# Substitutions in a helical minibinder against a Sphingomonadaceae response regulator

The binder covers a mostly helical surface of its target, a response regulator from Sphingomonadaceae. Methionines and other nonpolar residues form the middle of this surface, with acidic side chains along one edge and a loop along another. All structures and binding outcomes described here come from a predictive model, not from measurement.

Target sequence: MSIERVLIVEDEPLIAMMLEDFLEMLGKQLAGTCDTVQSALATIADERPDAAILDINLSGGEKSWAVADALAAAGIPFVLSSGGDEVTDGHADRPRLTKPYTMDGVEKALAALDT

Starting binder sequence: QRRRRERARERIRIIMEYARSIFEEFERARRRGDPDAERIRRRLIRIAEEFAEYVKFLAEHYGLGDSQVRELLELLDEFFEYVIELR

Predicted structure:
């Protein structure tokens, strides 16, 4: 199944805006943009995204592992985004994006989900 | 395309206003000796790195001219050097 509706979980508004533009250029729709664990969990339930780009680190030192677990439980593929943090907790085999993001990097990461 | 060029100009305005707001917050925190100043500085550096990639994207796909790209990258370089010197 082709990936069409992508959730962005990112706490930096400028970076989120850039990712939205990358998705638009790649022909994807935005399922939502969330900057907290709680809002991401609600959006997963309400919008049922096809895929997600999930930043590991959110505001206030909050890690997004609860969102990763919810995506996995819902069968929604996702890419982990990091500033160089090590991915350890049961999600080590997810495709990864490293900062600074590029449109080509996002395209390749999403393509890795489309198996 | 004209709509994409207009959108690129809007994105640039938003980025510049956003960066200015964070920079002002950094300056206030630094002047107060607030321990958050270093966190804000790292945020500014990360934003500057992403903005450089975003300018390239906007040029390639949203119709920014070469002179606009050059001007933006020069401003980014000046901003980055300034943030580094403020520590």

The binder's first helix lies along target Pro13, Leu14 and Met17 and reaches the acidic Asp21 and Glu24. Its second helix covers target Met18, Phe22, Met25, Met103 and the loop from Pro100 to Thr102. Each mutant is made from, and compared with, the incumbent, meaning the best design so far.

## 1. I14F

Ile14, in the binder's first helix, rests against target Met17. Replacing it with phenylalanine leaves computed binding about the same, and the incumbent stays. The ring reaches target Leu14 as well as Met17, while binder Glu50 stops packing against target Tyr101. The gain and the loss may offset each other.

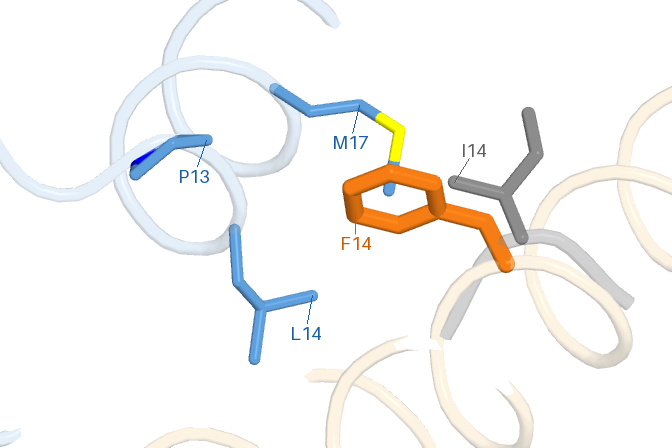
I14F beside target Pro13, Leu14 and Met17, with the old side chain in gray, the new one in orange and target residues in blue. The close-ups each come from a single predicted structure, whose polar contacts are dashed; the discussion ignores those that don't recur across predictions.

## 2. Y54V

Binder Tyr54, in the second helix, lies against target Met17 and Met18 and hydrogen-bonds to Asp21. Valine here is predicted to weaken binding greatly and is not kept. The model cannot place the mutant with confidence. A short side chain probably leaves the methionines uncovered, and it has no hydroxyl to offer the aspartate.

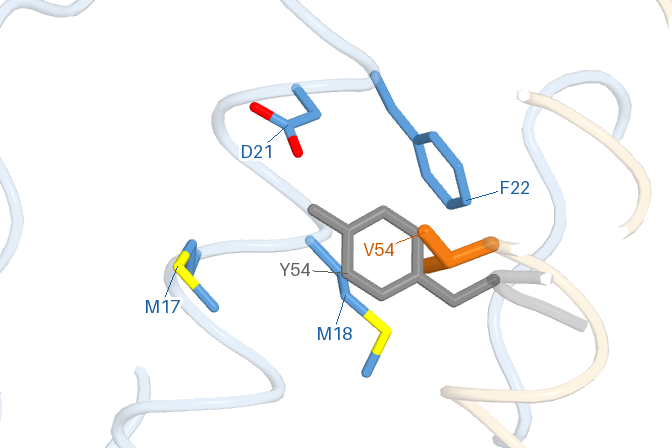
Y54V with target Met17, Met18, Asp21 and Phe22.

## 3. Y18W

In the first helix, binder Tyr18 touches target Glu12, Pro13 and Leu14 and donates a hydrogen bond to Glu12. The tryptophan mutant is about as likely to bind, by the model, so tyrosine remains. The indole keeps Pro13 and Leu14 but loses Glu12, which suggests that this hydrogen bond contributes little.

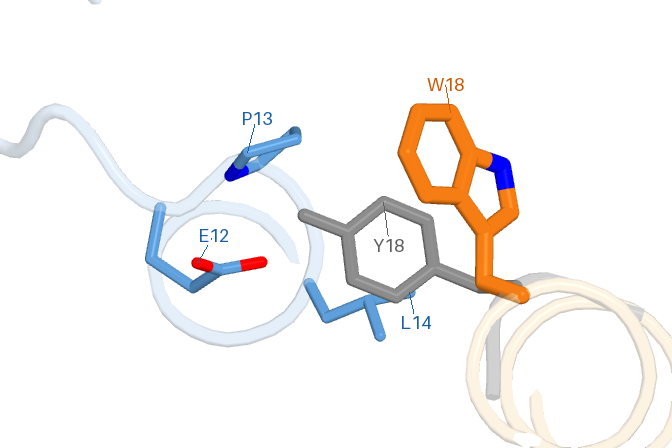
Y18W with target Glu12, Pro13 and Leu14.

## 4. R11Y

Binder Arg11 extends from the first helix across target Met17 to form a salt bridge with Asp21. With tyrosine in its place, computed binding goes down sharply, and the incumbent stands. No reliable bound arrangement emerges. Arginine pairs a flexible, partly nonpolar stem with a positive tip, a combination that a rigid, neutral ring probably cannot replace.

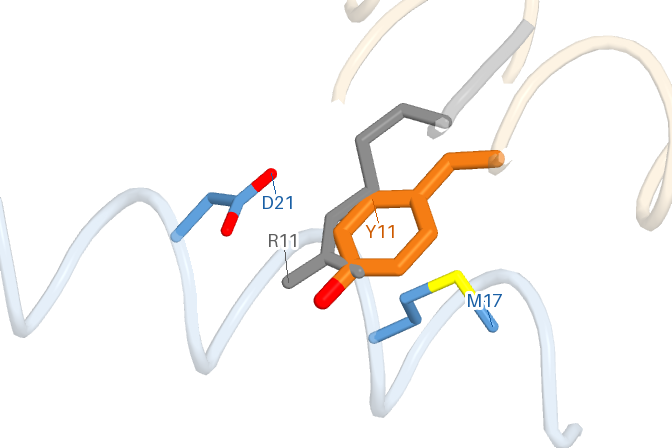
Y11 and Arg11 in R11Y, with target Met17 and Asp21.

## 5. R7M

Binder Arg7, a turn earlier in the same helix, forms salt bridges with target Asp21 and Glu24. Methionine is predicted to weaken binding and is dropped. It makes no lasting contact with the target. Elsewhere, binder Ile15 gains target Met18 and binder Tyr54 loses target Met17. The likely cost is the loss of positive charge beside the acidic edge.

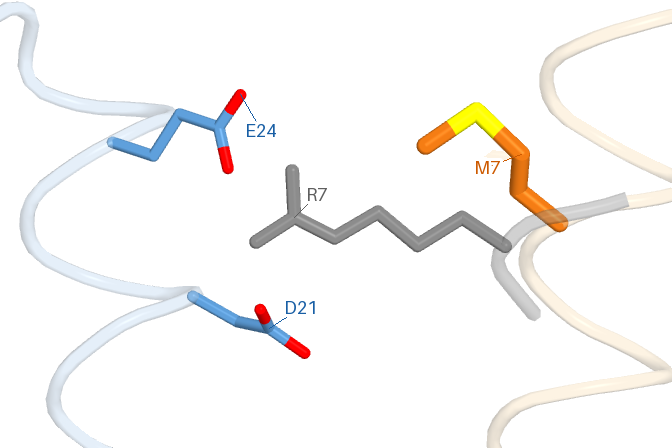
R7M with target Asp21 and Glu24.

## 6. R11E

This substitution reverses the charge of binder Arg11, the partner of target Met17 and Asp21. By the model, the mutant is far less likely to bind, so arginine is retained. Its placement on the target is uncertain, and glutamate would be expected to repel Asp21. Together with R11Y, this points to the salt bridge as an anchor.

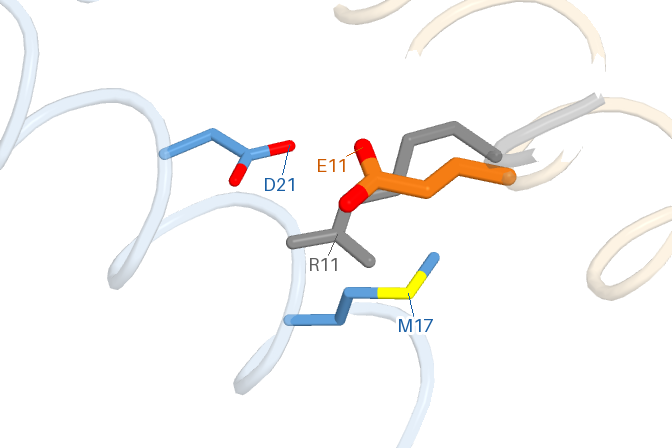
R11E laid onto the earlier design's pose, with target Met17 and Asp21.

## 7. I15L

Binder Ile15 contacts target Leu14 from the first helix. Leucine makes no clear difference to predicted binding and is not adopted. It keeps Leu14 and adds target Met17, while binder Tyr54 loses its own contact with that methionine. The isomers appear to cover this nonpolar patch about equally well.

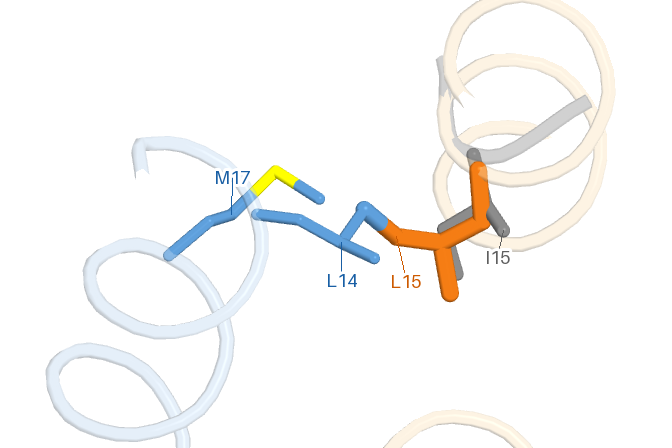
I15L with target Leu14 and Met17.

## 8. Y18R

Arginine replaces binder Tyr18, which sits against target Glu12, Pro13 and Leu14 and hydrogen-bonds to the glutamate. Computed binding goes up, and the mutant becomes the incumbent.

Arg18 touches only target Leu14, with no salt bridge to Glu12. Binder Ile15 and Phe51 now reach target Met18, while binder Tyr54 leaves target Met17. Removing the ring may let the helices settle around Met18, and the added positive charge may suit the acidic surroundings. The contacts do not distinguish between these explanations.

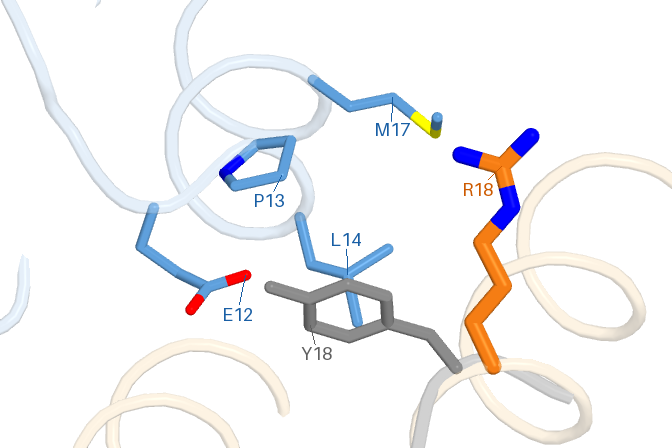
Y18R with target Glu12, Pro13, Leu14 and Met17.

## 9. R46E

Binder Arg46, in the second helix, only grazes target Ile15 in the incumbent. Glutamate leaves predicted binding essentially level, so Arg46 stays. The new side chain packs against Ile15 and forms a salt bridge with target Lys99. The acidic Glu10 and Asp11 of the target also lie nearby, so either charge may meet both attraction and repulsion here.

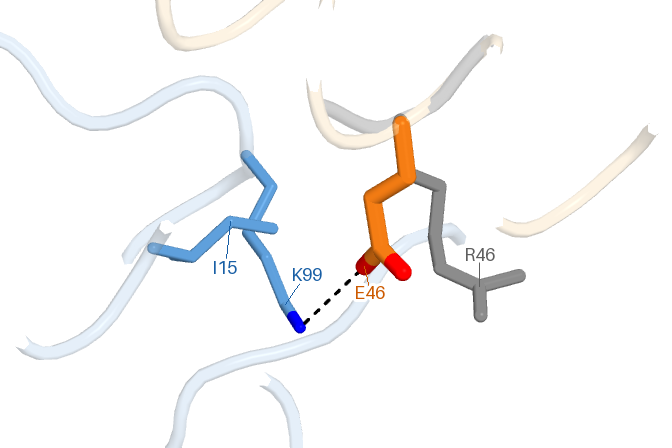
R46E with target Ile15 and Lys99.

## 10. Y54L

In the incumbent, binder Tyr54 contacts target Met18, Asp21 and Phe22, with its hydroxyl bonded to Asp21. Leucine is predicted to weaken binding and is set aside.

It holds Met18 and Phe22 but gives up Asp21. Binder Leu58 gains target Met25, yet binder Phe57 loses target Asp21, and binder His61 loses target Met25 and Met103. As with valine, a smaller, purely nonpolar residue seems unable to supply tyrosine's reach and hydrogen bond.

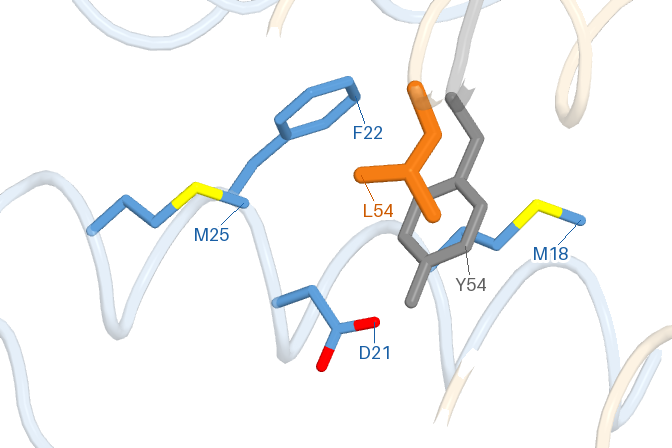
Y54L with target Met18, Asp21, Phe22 and Met25.

## 11. I22V

Binder Ile22, in the first helix, makes only marginal contact with target Leu14. The valine mutant is less likely to bind, by the model, and is not carried forward. Val22 has no persistent target contact. So small a change at the interface hardly explains the result, and poorer packing within the binder is one possibility.

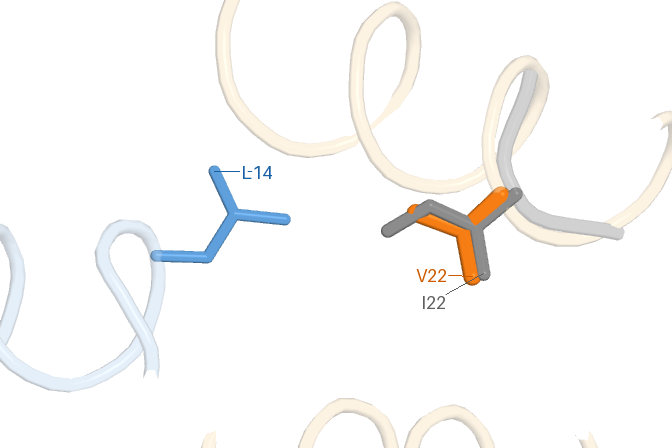
I22V with target Leu14.

## 12. Y62F

Toward the end of the second helix, binder Tyr62 leans on target Met25. Computed binding holds steady with phenylalanine, leaving the incumbent in place. The ring still meets Met25, so the hydroxyl appears dispensable.

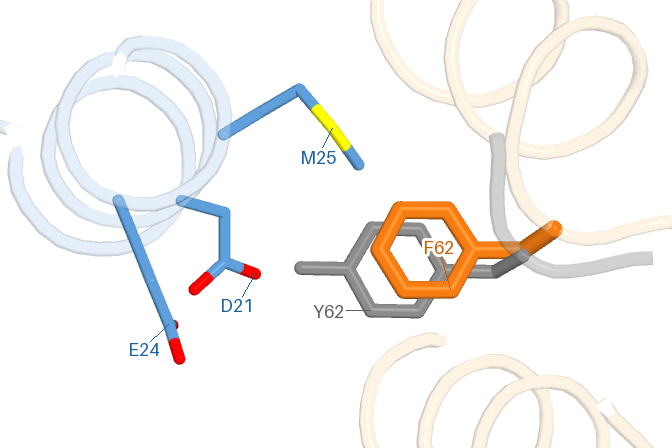
Y62F with target Asp21, Glu24 and Met25.

## 13. I47Y

Binder Ile47 fits against target Glu12 and Leu14 from the second helix. Computed binding goes down with tyrosine, and isoleucine is kept. Tyr47 retains Leu14 but loses Glu12, probably because the long, flat ring suits this space less well than a compact side chain.

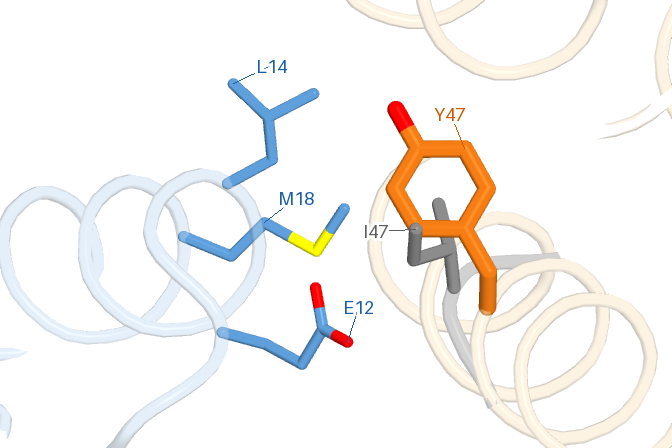
I47Y with target Glu12, Leu14 and Met18.

## 14. R7K

Binder Arg7 formed salt bridges in the starting design but has no stable target contact in the incumbent. Lysine is predicted to strengthen binding, and this mutant, which also carries Y18R, becomes the incumbent. Lys7 forms a salt bridge with target Glu24. Read alongside R7M, this suggests that the position benefits from a positive charge that actually engages the acidic edge.

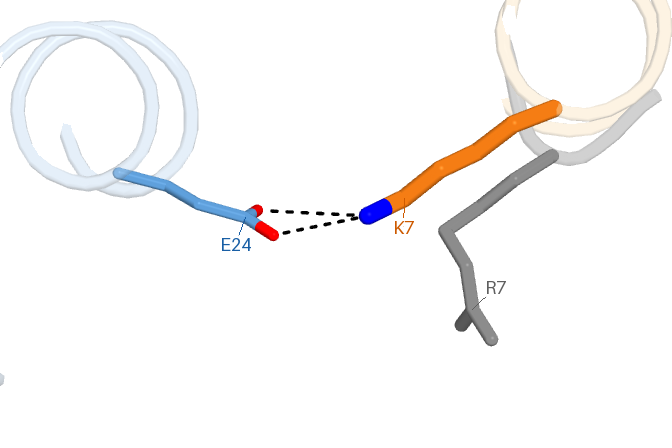
R7K with target Glu24.

## 15. I14F

Phenylalanine again replaces binder Ile14, which still contacts target Met17, now in the R7K/Y18R background. The mutant is less likely to bind, by the model, and Ile14 stays.

The ring spreads over target Pro13, Leu14 and Met17. Binder Arg18 gains target Pro13 and a salt bridge with Glu12, and binder Ile15 shifts from target Met18 to Leu14. In the second helix, Arg43 stops packing against target Glu12, and Ile47 loses target Leu14. The bulkier residue seems to favor the first helix at the expense of the second. A substitution that is neutral in one background can thus be costly in another.

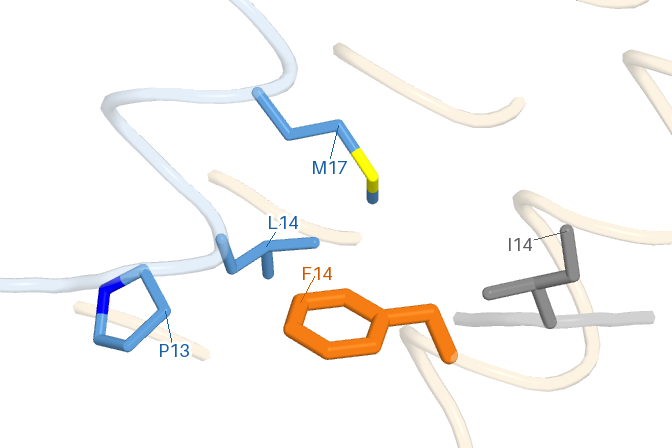
I14F with target Pro13, Leu14 and Met17.

## 16. I47V

Binder Ile47, still against target Glu12 and Leu14, is shortened to valine. This is predicted to weaken binding, so the incumbent is unchanged. Val47 touches the same residues, leaving the decline without an obvious cause. Since tyrosine also fares worse, the site may need something close to isoleucine's size and shape.

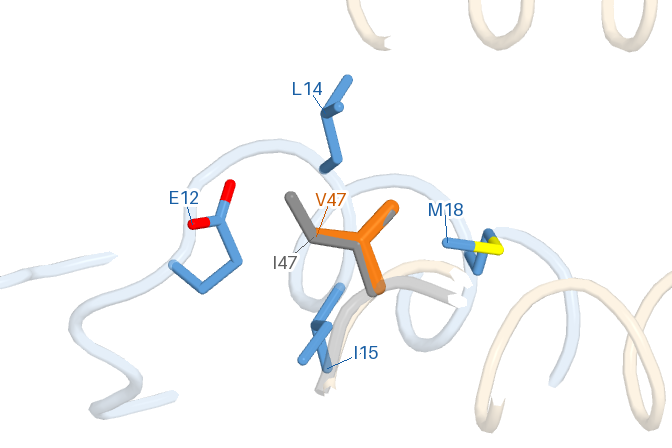
I47V with target Glu12, Leu14, Ile15 and Met18.

## 17. E53V

From the second helix, binder Glu53 contacts Pro100 and Thr102 in the target's loop. Valine has little effect on computed binding and is not taken up. It preserves the same contacts, suggesting that this position provides packing and that its charge matters little.

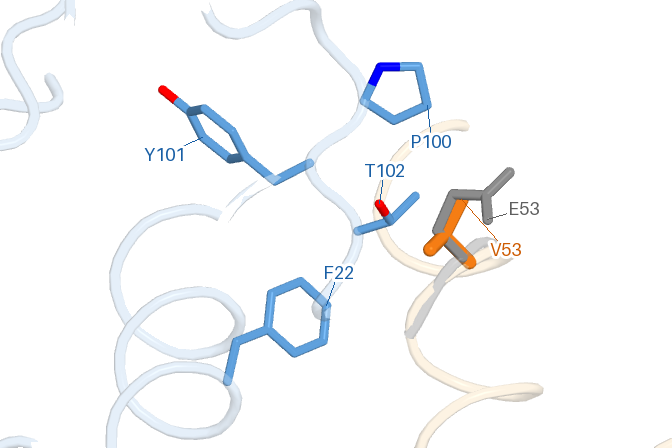
E53V with target Phe22, Pro100, Tyr101 and Thr102.

## 18. F57I

Binder Phe57, in the second helix, nestles among target Asp21, Phe22, Met25 and Met103. With isoleucine, computed binding goes down steeply, and phenylalanine is retained. Ile57 keeps the nonpolar partners but loses Asp21, while binder Arg11 packs more closely against that aspartate. A branched side chain probably fills this pocket less well than a flat ring.

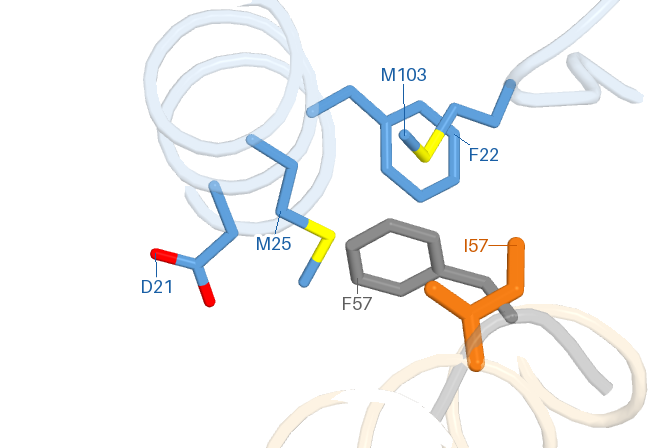
F57I with target Asp21, Phe22, Met25 and Met103.

## 19. F57Y

This substitution adds a hydroxyl to binder Phe57, the ring that contacts target Asp21, Phe22, Met25 and Met103. It is predicted to weaken binding severely and is rejected. Like isoleucine, tyrosine loses Asp21 and keeps the rest. Aromatic character alone is therefore unlikely to suffice, and the hydroxyl may be hard to accommodate in a snug, largely nonpolar pocket.

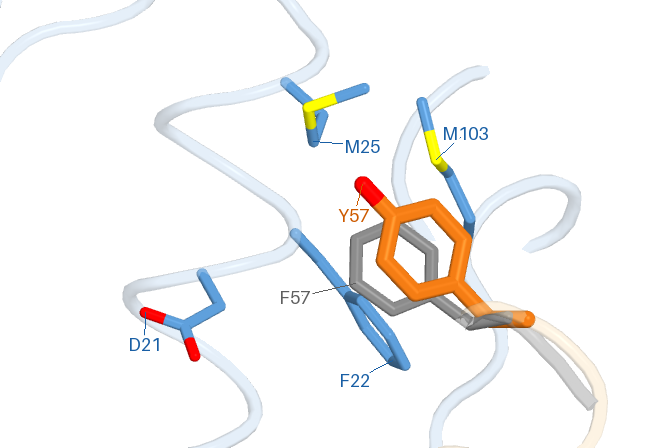
F57Y with target Asp21, Phe22, Met25 and Met103.

## The resulting design

The best design is R7K/Y18R. It is predicted to bind more strongly than the starting design, and its interface is modelled with confidence.

Final binder sequence: QRRRREKARERIRIIMERARSIFEEFERARRRGDPDAERIRRRLIRIAEEFAEYVKFLAEHYGLGDSQVRELLELLDEFFEYVIELR

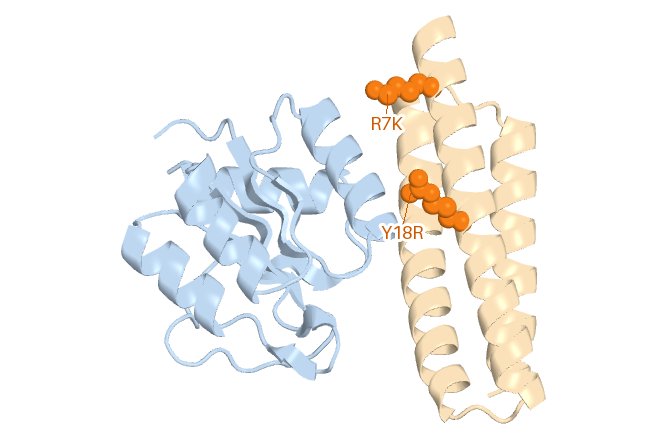
The whole final complex, with the target in pale blue, the binder in pale orange and the side chains changed by R7K/Y18R as orange spheres.

## What the predictions favor

The interface appears to depend most on binder positions 11, 54 and 57. The predictions favor arginine at 11, lying across target Met17 and paired with Asp21. They favor tyrosine at 54, covering target Met18 and Phe22 while hydrogen-bonding to Asp21, and phenylalanine at 57, against target Phe22, Met25 and Met103.

Around this core, the model prefers lysine at binder position 7, facing target Glu24, arginine at 18, and isoleucine at 14, 22 and 47. Binder positions 15, 46, 53 and 62 tolerate the substitutions tried, without clear gain.

The predictions argue against removing positive charge near target Asp21 and Glu24, replacing binder Tyr54 or Phe57 with aliphatic residues, and adding a hydroxyl at 57. They also disfavor resizing binder Ile47, shortening Ile22 and, in the improved design, placing a ring at 14.